The target was an SCP domain-containing protein from Paracoccaceae.

Target sequence: MSRVIIRRRGLSFLQDLMKKFVSVVVICLVAACSQPDAPKPDNPIVPSMPKGIVRTDGHRAVNVSVAGDAQCRALSASETGIALSQTNAVRAQAGLSSLRGNAKLQKAAQQQACDMARRGQMDHRGVASTGPGMRVKQLGYTPRITAENIAAGASSIFDLNGALREWSSSAKHRENIVIPQLQDMGIGHALSADGRFAYWSVVYSAPR

Starting nanobody, numbered sequentially along the chain: EVQLVESGGGLVQAGGSLRLSCVASGITISSSRMAWYRQPPGNERDWVATIIEGDSNYADSVKGRFTVSRDNAKNTLYLQMNSLEPEDTATYYCWDFDSWIWGQGTLVTVSS

Backbone model:
């Protein structure tokens, strides 16, 4: 579950959910459709960066907390090491190679966590980005595939291990973790303006 | 208190060039992470170029034609646009990643 279920009106109570579990709390294909005809090889308008496949956890934008100046503190090396180790344990169980930490992906994930916290919304889009693919490109990462998981919840109980557990146990989030082509990851964290909600974003990618 | 003011837009024929300026106040652009975006008529705002420290990065559609730069003495971000195409018609905005501020935009129209 990439999300802690928090709603606008019916959930002006996150309070009610956050004690009880907590929990309490959202993209491409090629195969399902017929393909159009191939273009010619002379090219180009070859893009200077390859077009990457972008996957999200399918989470639609959801209001979670008050908007305002978020508390945007980057994770420590210890915290990012935990995230990497636990993500790689999931990948090893699937027979896949380990991911590496990547500074550009770290910065992209941190910017998105901060963006969500400032808006008080879980959202794969940002104020200045359409999704994780654009964010990593803006930082000079040339992706061939990009995937993103997000999560939010009450900061008193929804910590790093909670976010990692959510992403590894939810089928849609786990699918992003176990994409065989992935090579790199980065993770970010922020608190809402009032400090009551934590926002997490992890981005996985492979360079061209 | 932070303000970004774009200028330099106008009407230009395809194949022409134009330089946009974004004058910043309330921040020092030499230490800021900044970008240009554009919003074509009837469409969403789309990324054009980013400048972060010594690195510049560009959307595929403008790479090789557009150059982002800064003049620290004037606290101004520039977008040099060459080989303009009708598809470059849009309102152009500057953005500061650190203060989360947009400018008001400057309209560029490229006629065929």
């Amino acid at each position: 579950m990439s999300r802690v279920i928090i709603r606008r009106r019916g959930l002006s109570f996150l309070q009610d959910l956050m004690k009880k579990f907590v929990s309490v709390v959202v993209i491409c294909l090629v195969a399902a459709c017929s393909q159009p005809d191939a273009p010619k090889p002379d090219n180009p308008i070859v893009p200077s960066m390859p077009k990457g496949i972008v996957r999200t956890d399918g989470h639609r934008a959801v209001n979670v907390s008050v908007a305002g100046d978020a508390q945007c503190r980057a994770l420590s090396a210890s915290e990012t090491g935990i995230a990497l180790s636990q993500t790689n344990a999931v990948r090893a169980q699937a027979g896949l190679s380990s991911l590496r930490g990547n500074a550009k992906l770290q910065k992209a994930a941190q910017q998105q966590a901060c963006d969500m916290a400032r808006r008080g919304q879980m959202d794969h889009r940002g104020v200045a980005s359409t999704g994780p693919g654009m964010r990593v490109k803006q930082l000079g990462y040339t992706p061939r595939i990009t995937a993103e998981n997000i999560a939010a919840g009450a900061s008193s109980i929804f910590d790093l291990n909670g976010a990692l557990r959510e992403w590894s146990s939810s089928a849609k989030h786990r699918e992003n973790i176990v994409i065989p082509q992935l090579q790199d990851m980065g993770i970010g964290h922020a608190l809402s303006a009032d400090g009551r909600f934590a926002y997490w974003s992890v981005v996985y990618s492979a360079p061209r | 208190e932070v303000q970004l003011v774009e200028s330099g837009g106008g009407l230009v024929q395809a194949g022409g060039s134009l330089r946009l300026s974004c004058v910043a106040s309330g921040i020092t652009i030499s230490s800021s992470r900044m970008a240009w975006y554009r919003q074509p008529p009837g469409n969403e705002r789309d990324w054009v170029a980013t400048i972060i420290e010594g690195d510049s990065n560009y959307a595929d559609s403008v790479k090789g034609r557009f150059t982002v730069s800064r003049d620290n003495a004037k606290n101004t971000l520039y977008l040099q646009m060459n080989s303009l195409e009708p598809e470059d018609t849009a309102t152009y905005y500057c953005w500061d990643f650190d203060s989360w501020i947009w400018g008001q935009g400057t309209l560029v129209t490229v006629s065929s």

All structures and outcomes below were computed with a structural model and have not been verified by experiment.

## Round 1: positions 57 and 100

The starting nanobody received N57→H in CDR2 and W100→I in CDR3, and was predicted to bind much more weakly. N57 had only grazed target residues K137 through G140, while W100 had lain against the target's C114, D115, R118 and V127. The variant could not be placed reliably. Isoleucine may have covered too little of the tryptophan's patch, but either edit could have been responsible.

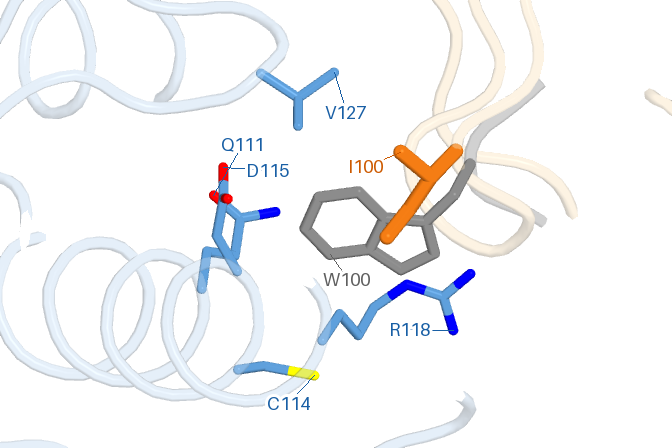
W100→I overlaid on the earlier pose, with the old side chain gray, the new one orange, and target Q111, C114, D115, R118 and V127 blue. Each close-up shows one of several predicted models, with close polar atoms joined by dashes; some don't hold up in repeat predictions, and the text doesn't count them.

## Round 2: position 50

T50→E in CDR2 was computed to be strongly unfavorable. The threonine had lightly touched target Q138, and with glutamate no dependable binding mode emerged. A longer, charged side chain may have been hard to accommodate there.

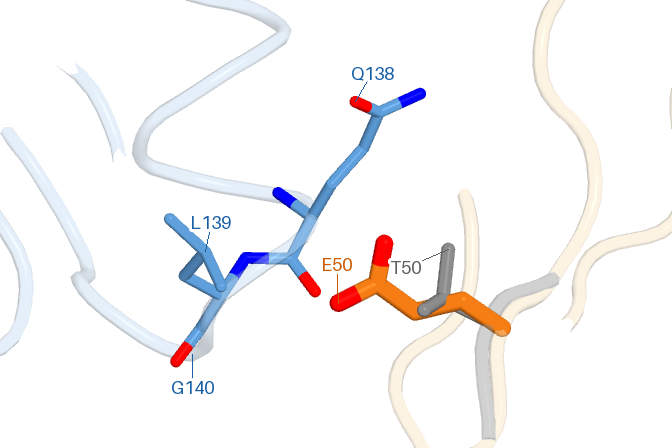
T50→E overlaid on the earlier pose, beside target Q138, L139 and G140.

## Round 3: position 57

With N57→T alone, the nanobody was predicted to bind far worse, and its position on the target became uncertain. Asparagine's faint contacts with target K137 through G140 did not explain so large an effect. Its amide may have suited the spot where the target helix gives way to a loop.

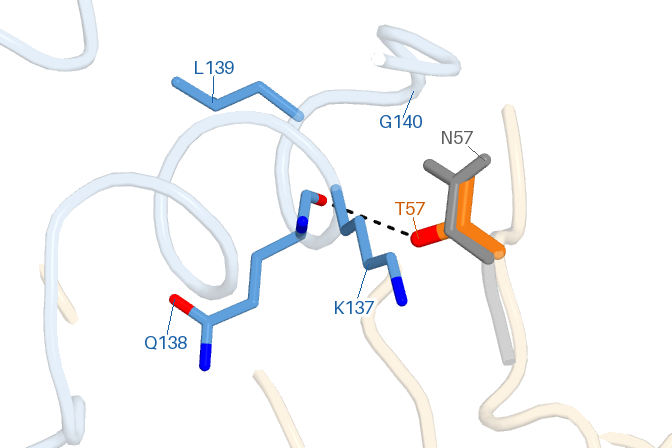
N57→T near target K137, Q138, L139 and G140.

## Round 4: position 97

The CDR3 edit F97→Y was computed to be very unfavorable. Phenylalanine had brushed target Q111 and Q138, and adding a hydroxyl left no well-defined complex. The site may have had little tolerance for a polar tip.

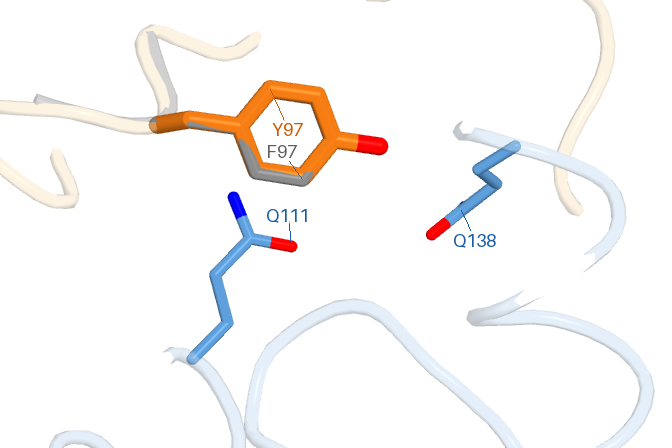
F97→Y overlaid on the earlier pose, with target Q111 and Q138.

## Round 5: positions 57 and 100

Combining N57→S with W100→N gave a design predicted to bind much more weakly. Serine shortened the side chain near target Q138, and a small amide replaced the broad ring that had covered C114, D115, R118 and V127. The model found no trustworthy arrangement, and the two effects could not be separated.

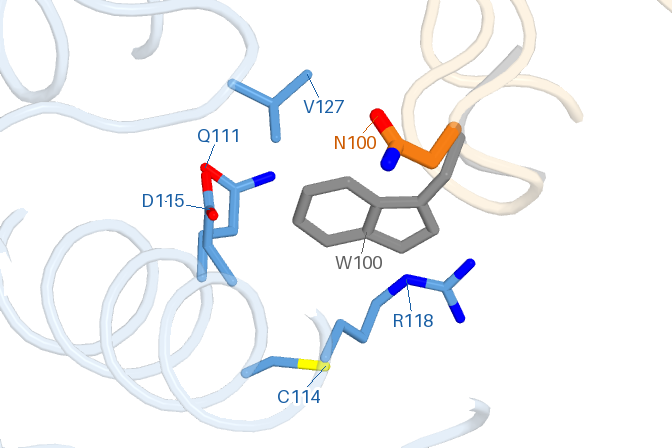
W100→N overlaid on the earlier pose, facing target Q111, C114, D115, R118 and V127.

## Round 6: positions 52 and 57

I52→V and N57→S, both in CDR2, were together computed to be strongly unfavorable. I52 had just reached target Q138 and L139, which N57 also skimmed. Shortening both may have thinned an already sparse contact, though the variant's placement was too uncertain to show this.

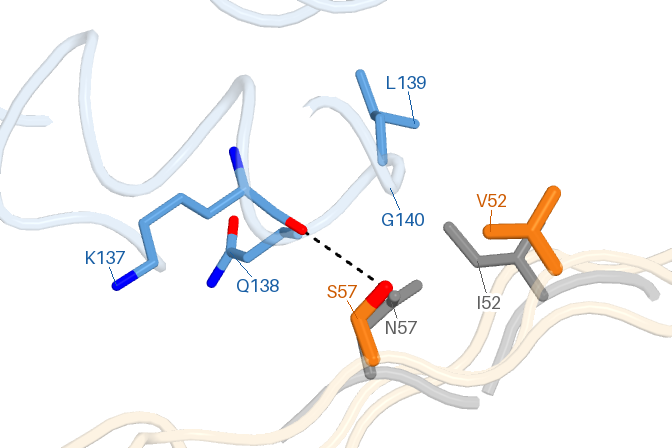
N57→S and I52→V beside target K137, Q138, L139 and G140.

## Round 7: position 57

The single edit N57→I was predicted to make the nanobody bind far worse, with no settled position on the target. Both a polar and a hydrophobic replacement had now lost on their own beside target K137 through G140. This suggested a preference for asparagine's shape or hydrogen bonding, although both replacements were also β-branched.

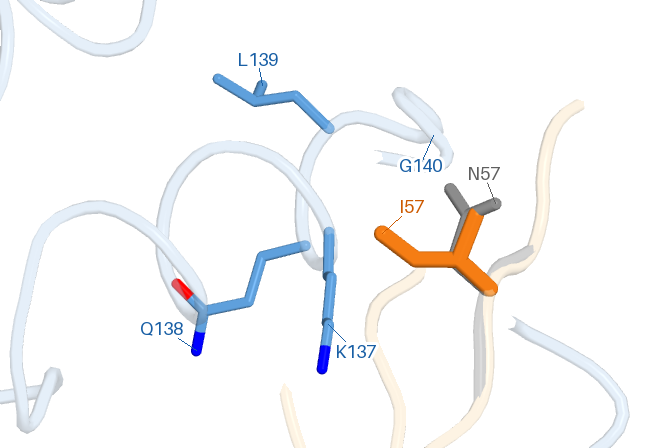
N57→I overlaid on the earlier pose, near target K137, Q138, L139 and G140.

## Round 8: positions 50, 52 and 58

A variant carrying T50→R, I52→L and Y58→F in CDR2 was predicted to bind much more weakly. T50 had grazed target Q138, I52 had grazed Q138 and L139, and Y58 had made no lasting contact. No credible complex was obtained. Long residues of either charge at position 50 had now appeared in losing designs, consistent with limited room, but arginine was not tested alone.

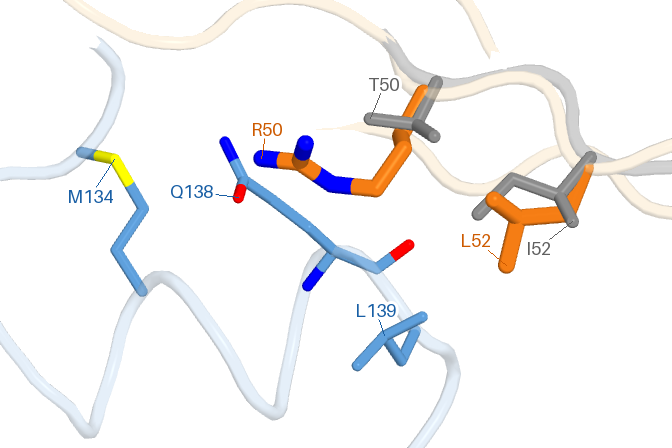
T50→R and I52→L overlaid on the earlier pose, with target M134, Q138 and L139.

## Round 9: position 95

W95→V in CDR3 was computed to be highly unfavorable. The tryptophan had rested on V127 and A128 in a target loop, and without it the nanobody could not be docked with confidence. Valine was probably too short to reach these small hydrophobic residues.

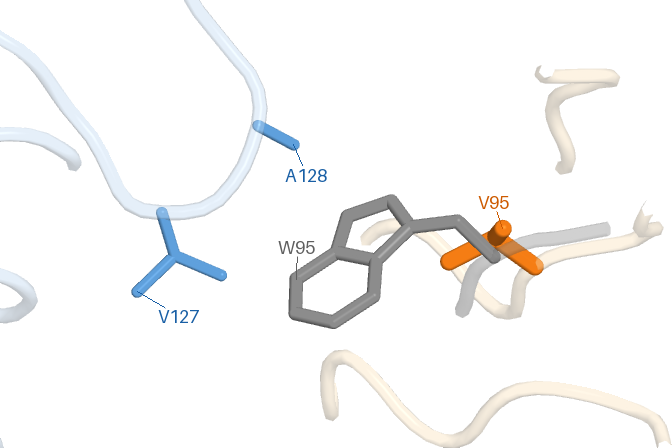
W95→V opposite target V127 and A128.

## Round 10: positions 33, 56 and 57

R33→Q in CDR1, with S56→I and N57→L in CDR2, yielded a design predicted to bind far worse. R33 had made only glancing contact with target Q111, S56 had no persistent partner, and N57 had skimmed K137 through G140. The new interface could not be resolved. The result matched every earlier loss of N57 but did not isolate a cause, and the starting design remained the current lead.

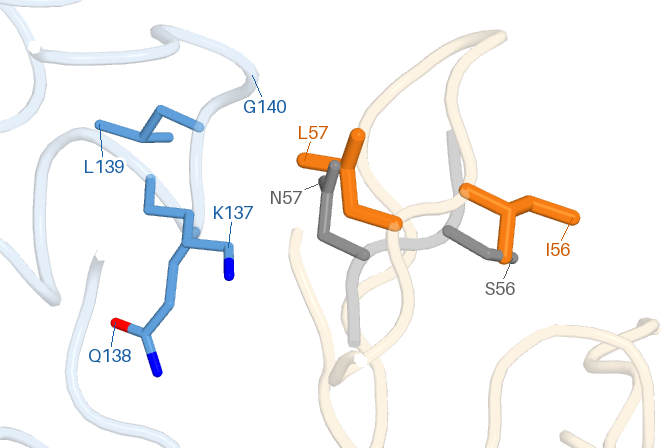
N57→L and S56→I near target K137, Q138, L139 and G140.

## Round 11: position 33

With R33→Y, the nanobody was predicted to bind more tightly, and this variant became the current lead. Where arginine had hardly reached target Q111, tyrosine nestled against K107, Q111 and L139. A neutral ring plausibly suited the leucine and the lysine's hydrocarbon stem better than another positive charge did. The nanobody also shifted, and its E44 gained a salt bridge to target R125.

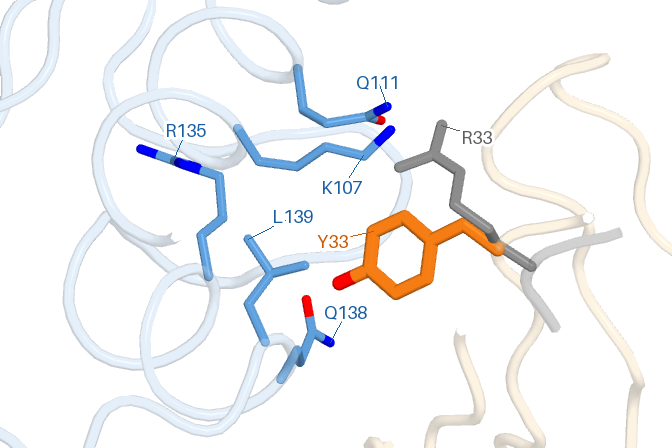
R33→Y among target K107, Q111, R135, Q138 and L139.

## Round 12: position 100

W100→F, made on the new lead, was computed to be strongly unfavorable. Phenylalanine kept tryptophan's contacts with target C114, D115 and R118 and added Q111 and V127. Binder T50 gained a hydrogen bond to the Q138 backbone, I52 met L139, and the F97 backbone hydrogen-bonded to Q111.

However, binder Y33 lost its packing against Q111, and N57 lost a hydrogen bond it had been making to the Q138 backbone. Those losses may have mattered, but the contacts did not clearly account for the large drop. The lead kept W100.

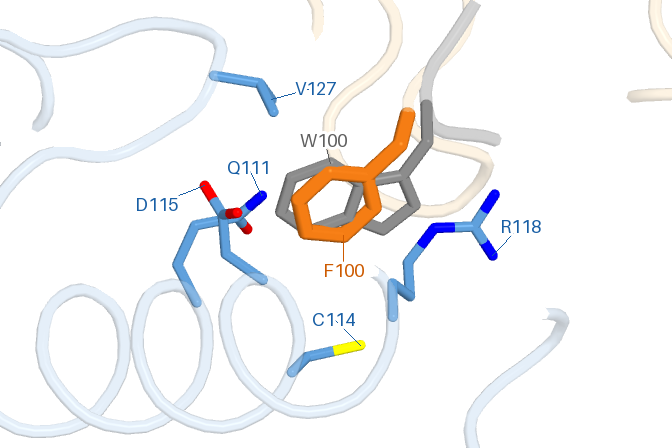
W100→F against target Q111, C114, D115, R118 and V127.

## Round 13: positions 32, 52 and 100

The combination of S32→N in CDR1, I52→Y and W100→F was predicted to bind better, and all three edits passed into the current lead. Y52 spanned target K107 and L139, whereas isoleucine in the preceding lead had packed only against K107. F100 covered C114, D115 and R118 as tryptophan had, and position 32 had no stable target contact before or after.

The nanobody moved, and its T50 gained a hydrogen bond to the Q138 backbone. It gave up W47's packing against target K137 and the salt bridges from E44 to R125 and from D60 to K137. Since W100→F alone had lost, its companions evidently changed the balance. Y52 was the likelier contributor, though it was not isolated.

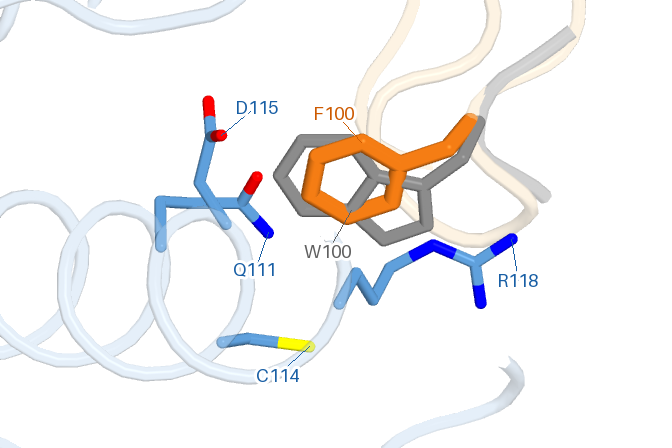
W100→F beside target Q111, C114, D115 and R118.

## Round 14: position 97

Introducing F97→K gave a nanobody predicted to bind much more weakly. In the current lead, F97 sat against target Q111, while the lysine variant had no reliable placement. Together with the tyrosine result, this suggested that the site preferred a wholly nonpolar side chain. F97 was retained.

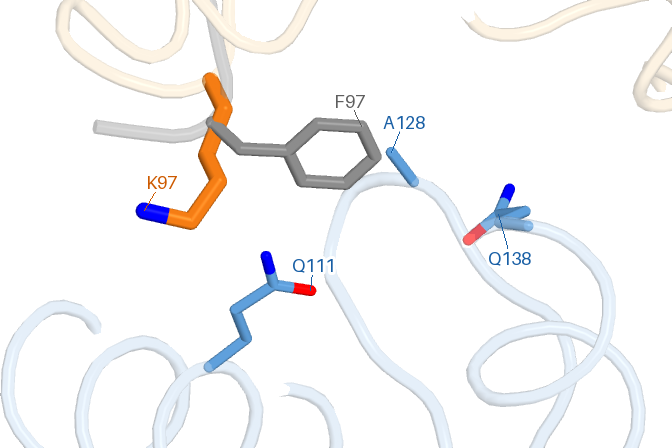
F97→K near target Q111, A128 and Q138.

## Round 15: positions 33 and 99

Y33→M, paired with S99→N in CDR3, was computed to be favorable, and the pair was carried into the current lead. Methionine preserved tyrosine's packing against target K107 and L139 and exchanged Q111 for Q138. Its flexible, uncharged chain may have fitted well between these helical residues. N99, like the serine, only brushed target R118. The binding position shifted again, and T50 lost its hydrogen bond to the Q138 backbone. Neither edit could be credited separately.

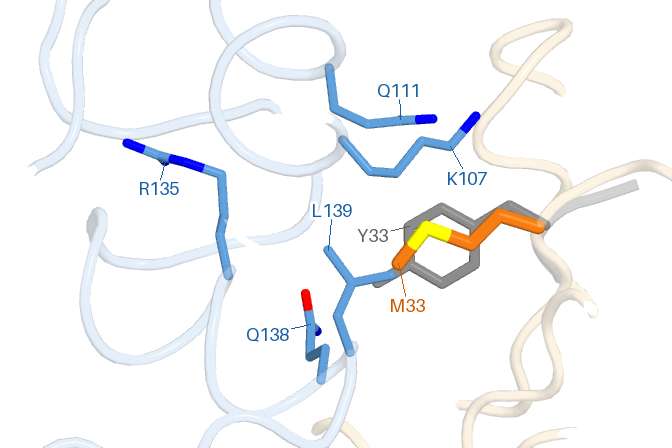
Y33→M among target K107, Q111, R135, Q138 and L139.

## Round 16: positions 33 and 52

After M33→F and Y52→I, the design was predicted to bind far worse, so the lead was unchanged. F33 held target Q138 and L139 but lost K107, and I52 only grazed the K107 and L139 side of the site that tyrosine had covered. New hydrogen bonds from binder T50 and N57 to the Q138 backbone did not compensate. Reduced packing around K107 was a plausible cause, though the edits were not tested apart.

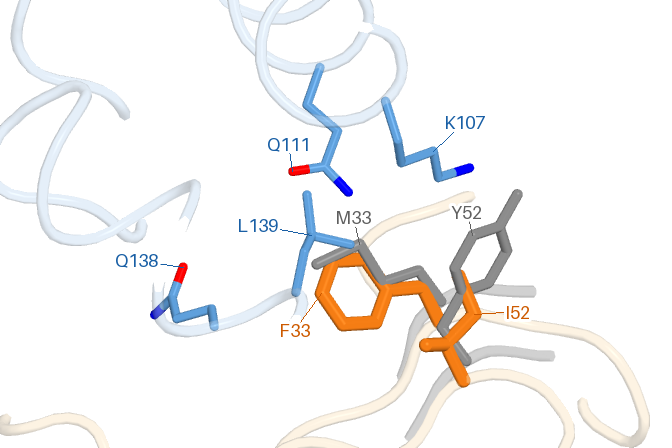
M33→F and Y52→I with target K107, Q111, Q138 and L139.

## The resulting design

The best design came from round 15 and differed from the start by S32→N, R33→M, I52→Y, S99→N and W100→F. It was predicted to bind much more tightly than the starting nanobody, with a confidently modelled interface.

Final sequence: EVQLVESGGGLVQAGGSLRLSCVASGITISSNMMAWYRQPPGNERDWVATIYEGDSNYADSVKGRFTVSRDNAKNTLYLQMNSLEPEDTATYYCWDFDNFIWGQGTLVTVSS

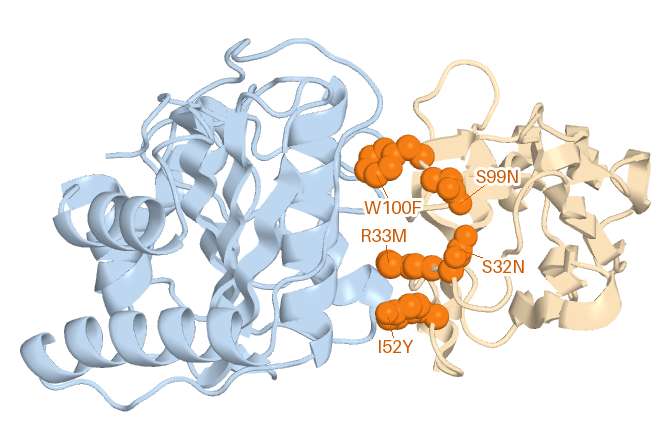
The whole final complex, with the target pale blue, the nanobody pale orange, and side chains that differ from the start as orange spheres.

## What the predictions favored

The predictions favored sizable, uncharged side chains over target K107 and L139, supplied by binder M33 and Y52. Along the target helix from K107 to R118, they favored a nonpolar ring at position 97 against Q111 and an aromatic residue at 100 against C114, D115 and R118. Phenylalanine at 100 came out ahead only alongside N32 and Y52. Around target Q138 and G140, compact T50 and the amide of N57 were preferred to every replacement tried.

The target's V127–A128 loop called for a large ring at binder position 95, supported by W102 and by Y37, which hydrogen-bonded to the A128 backbone and to Q138. Binder W47 lay against M134 and Q138, D60 formed a salt bridge with K137, and D98 formed one with K107 while hydrogen-bonding to Q111. Apart from W95, these binder residues were never varied.

The predictions argued against long, charged residues at 50, replacing N57, shrinking W95, and adding polarity at 97. Small residues at 100 also appeared only in losing designs, though always together with an N57 edit. Extra hydrogen bonds to the Q138 backbone were no dependable sign of tighter predicted binding, whereas every improvement extended or preserved packing across K107 and L139.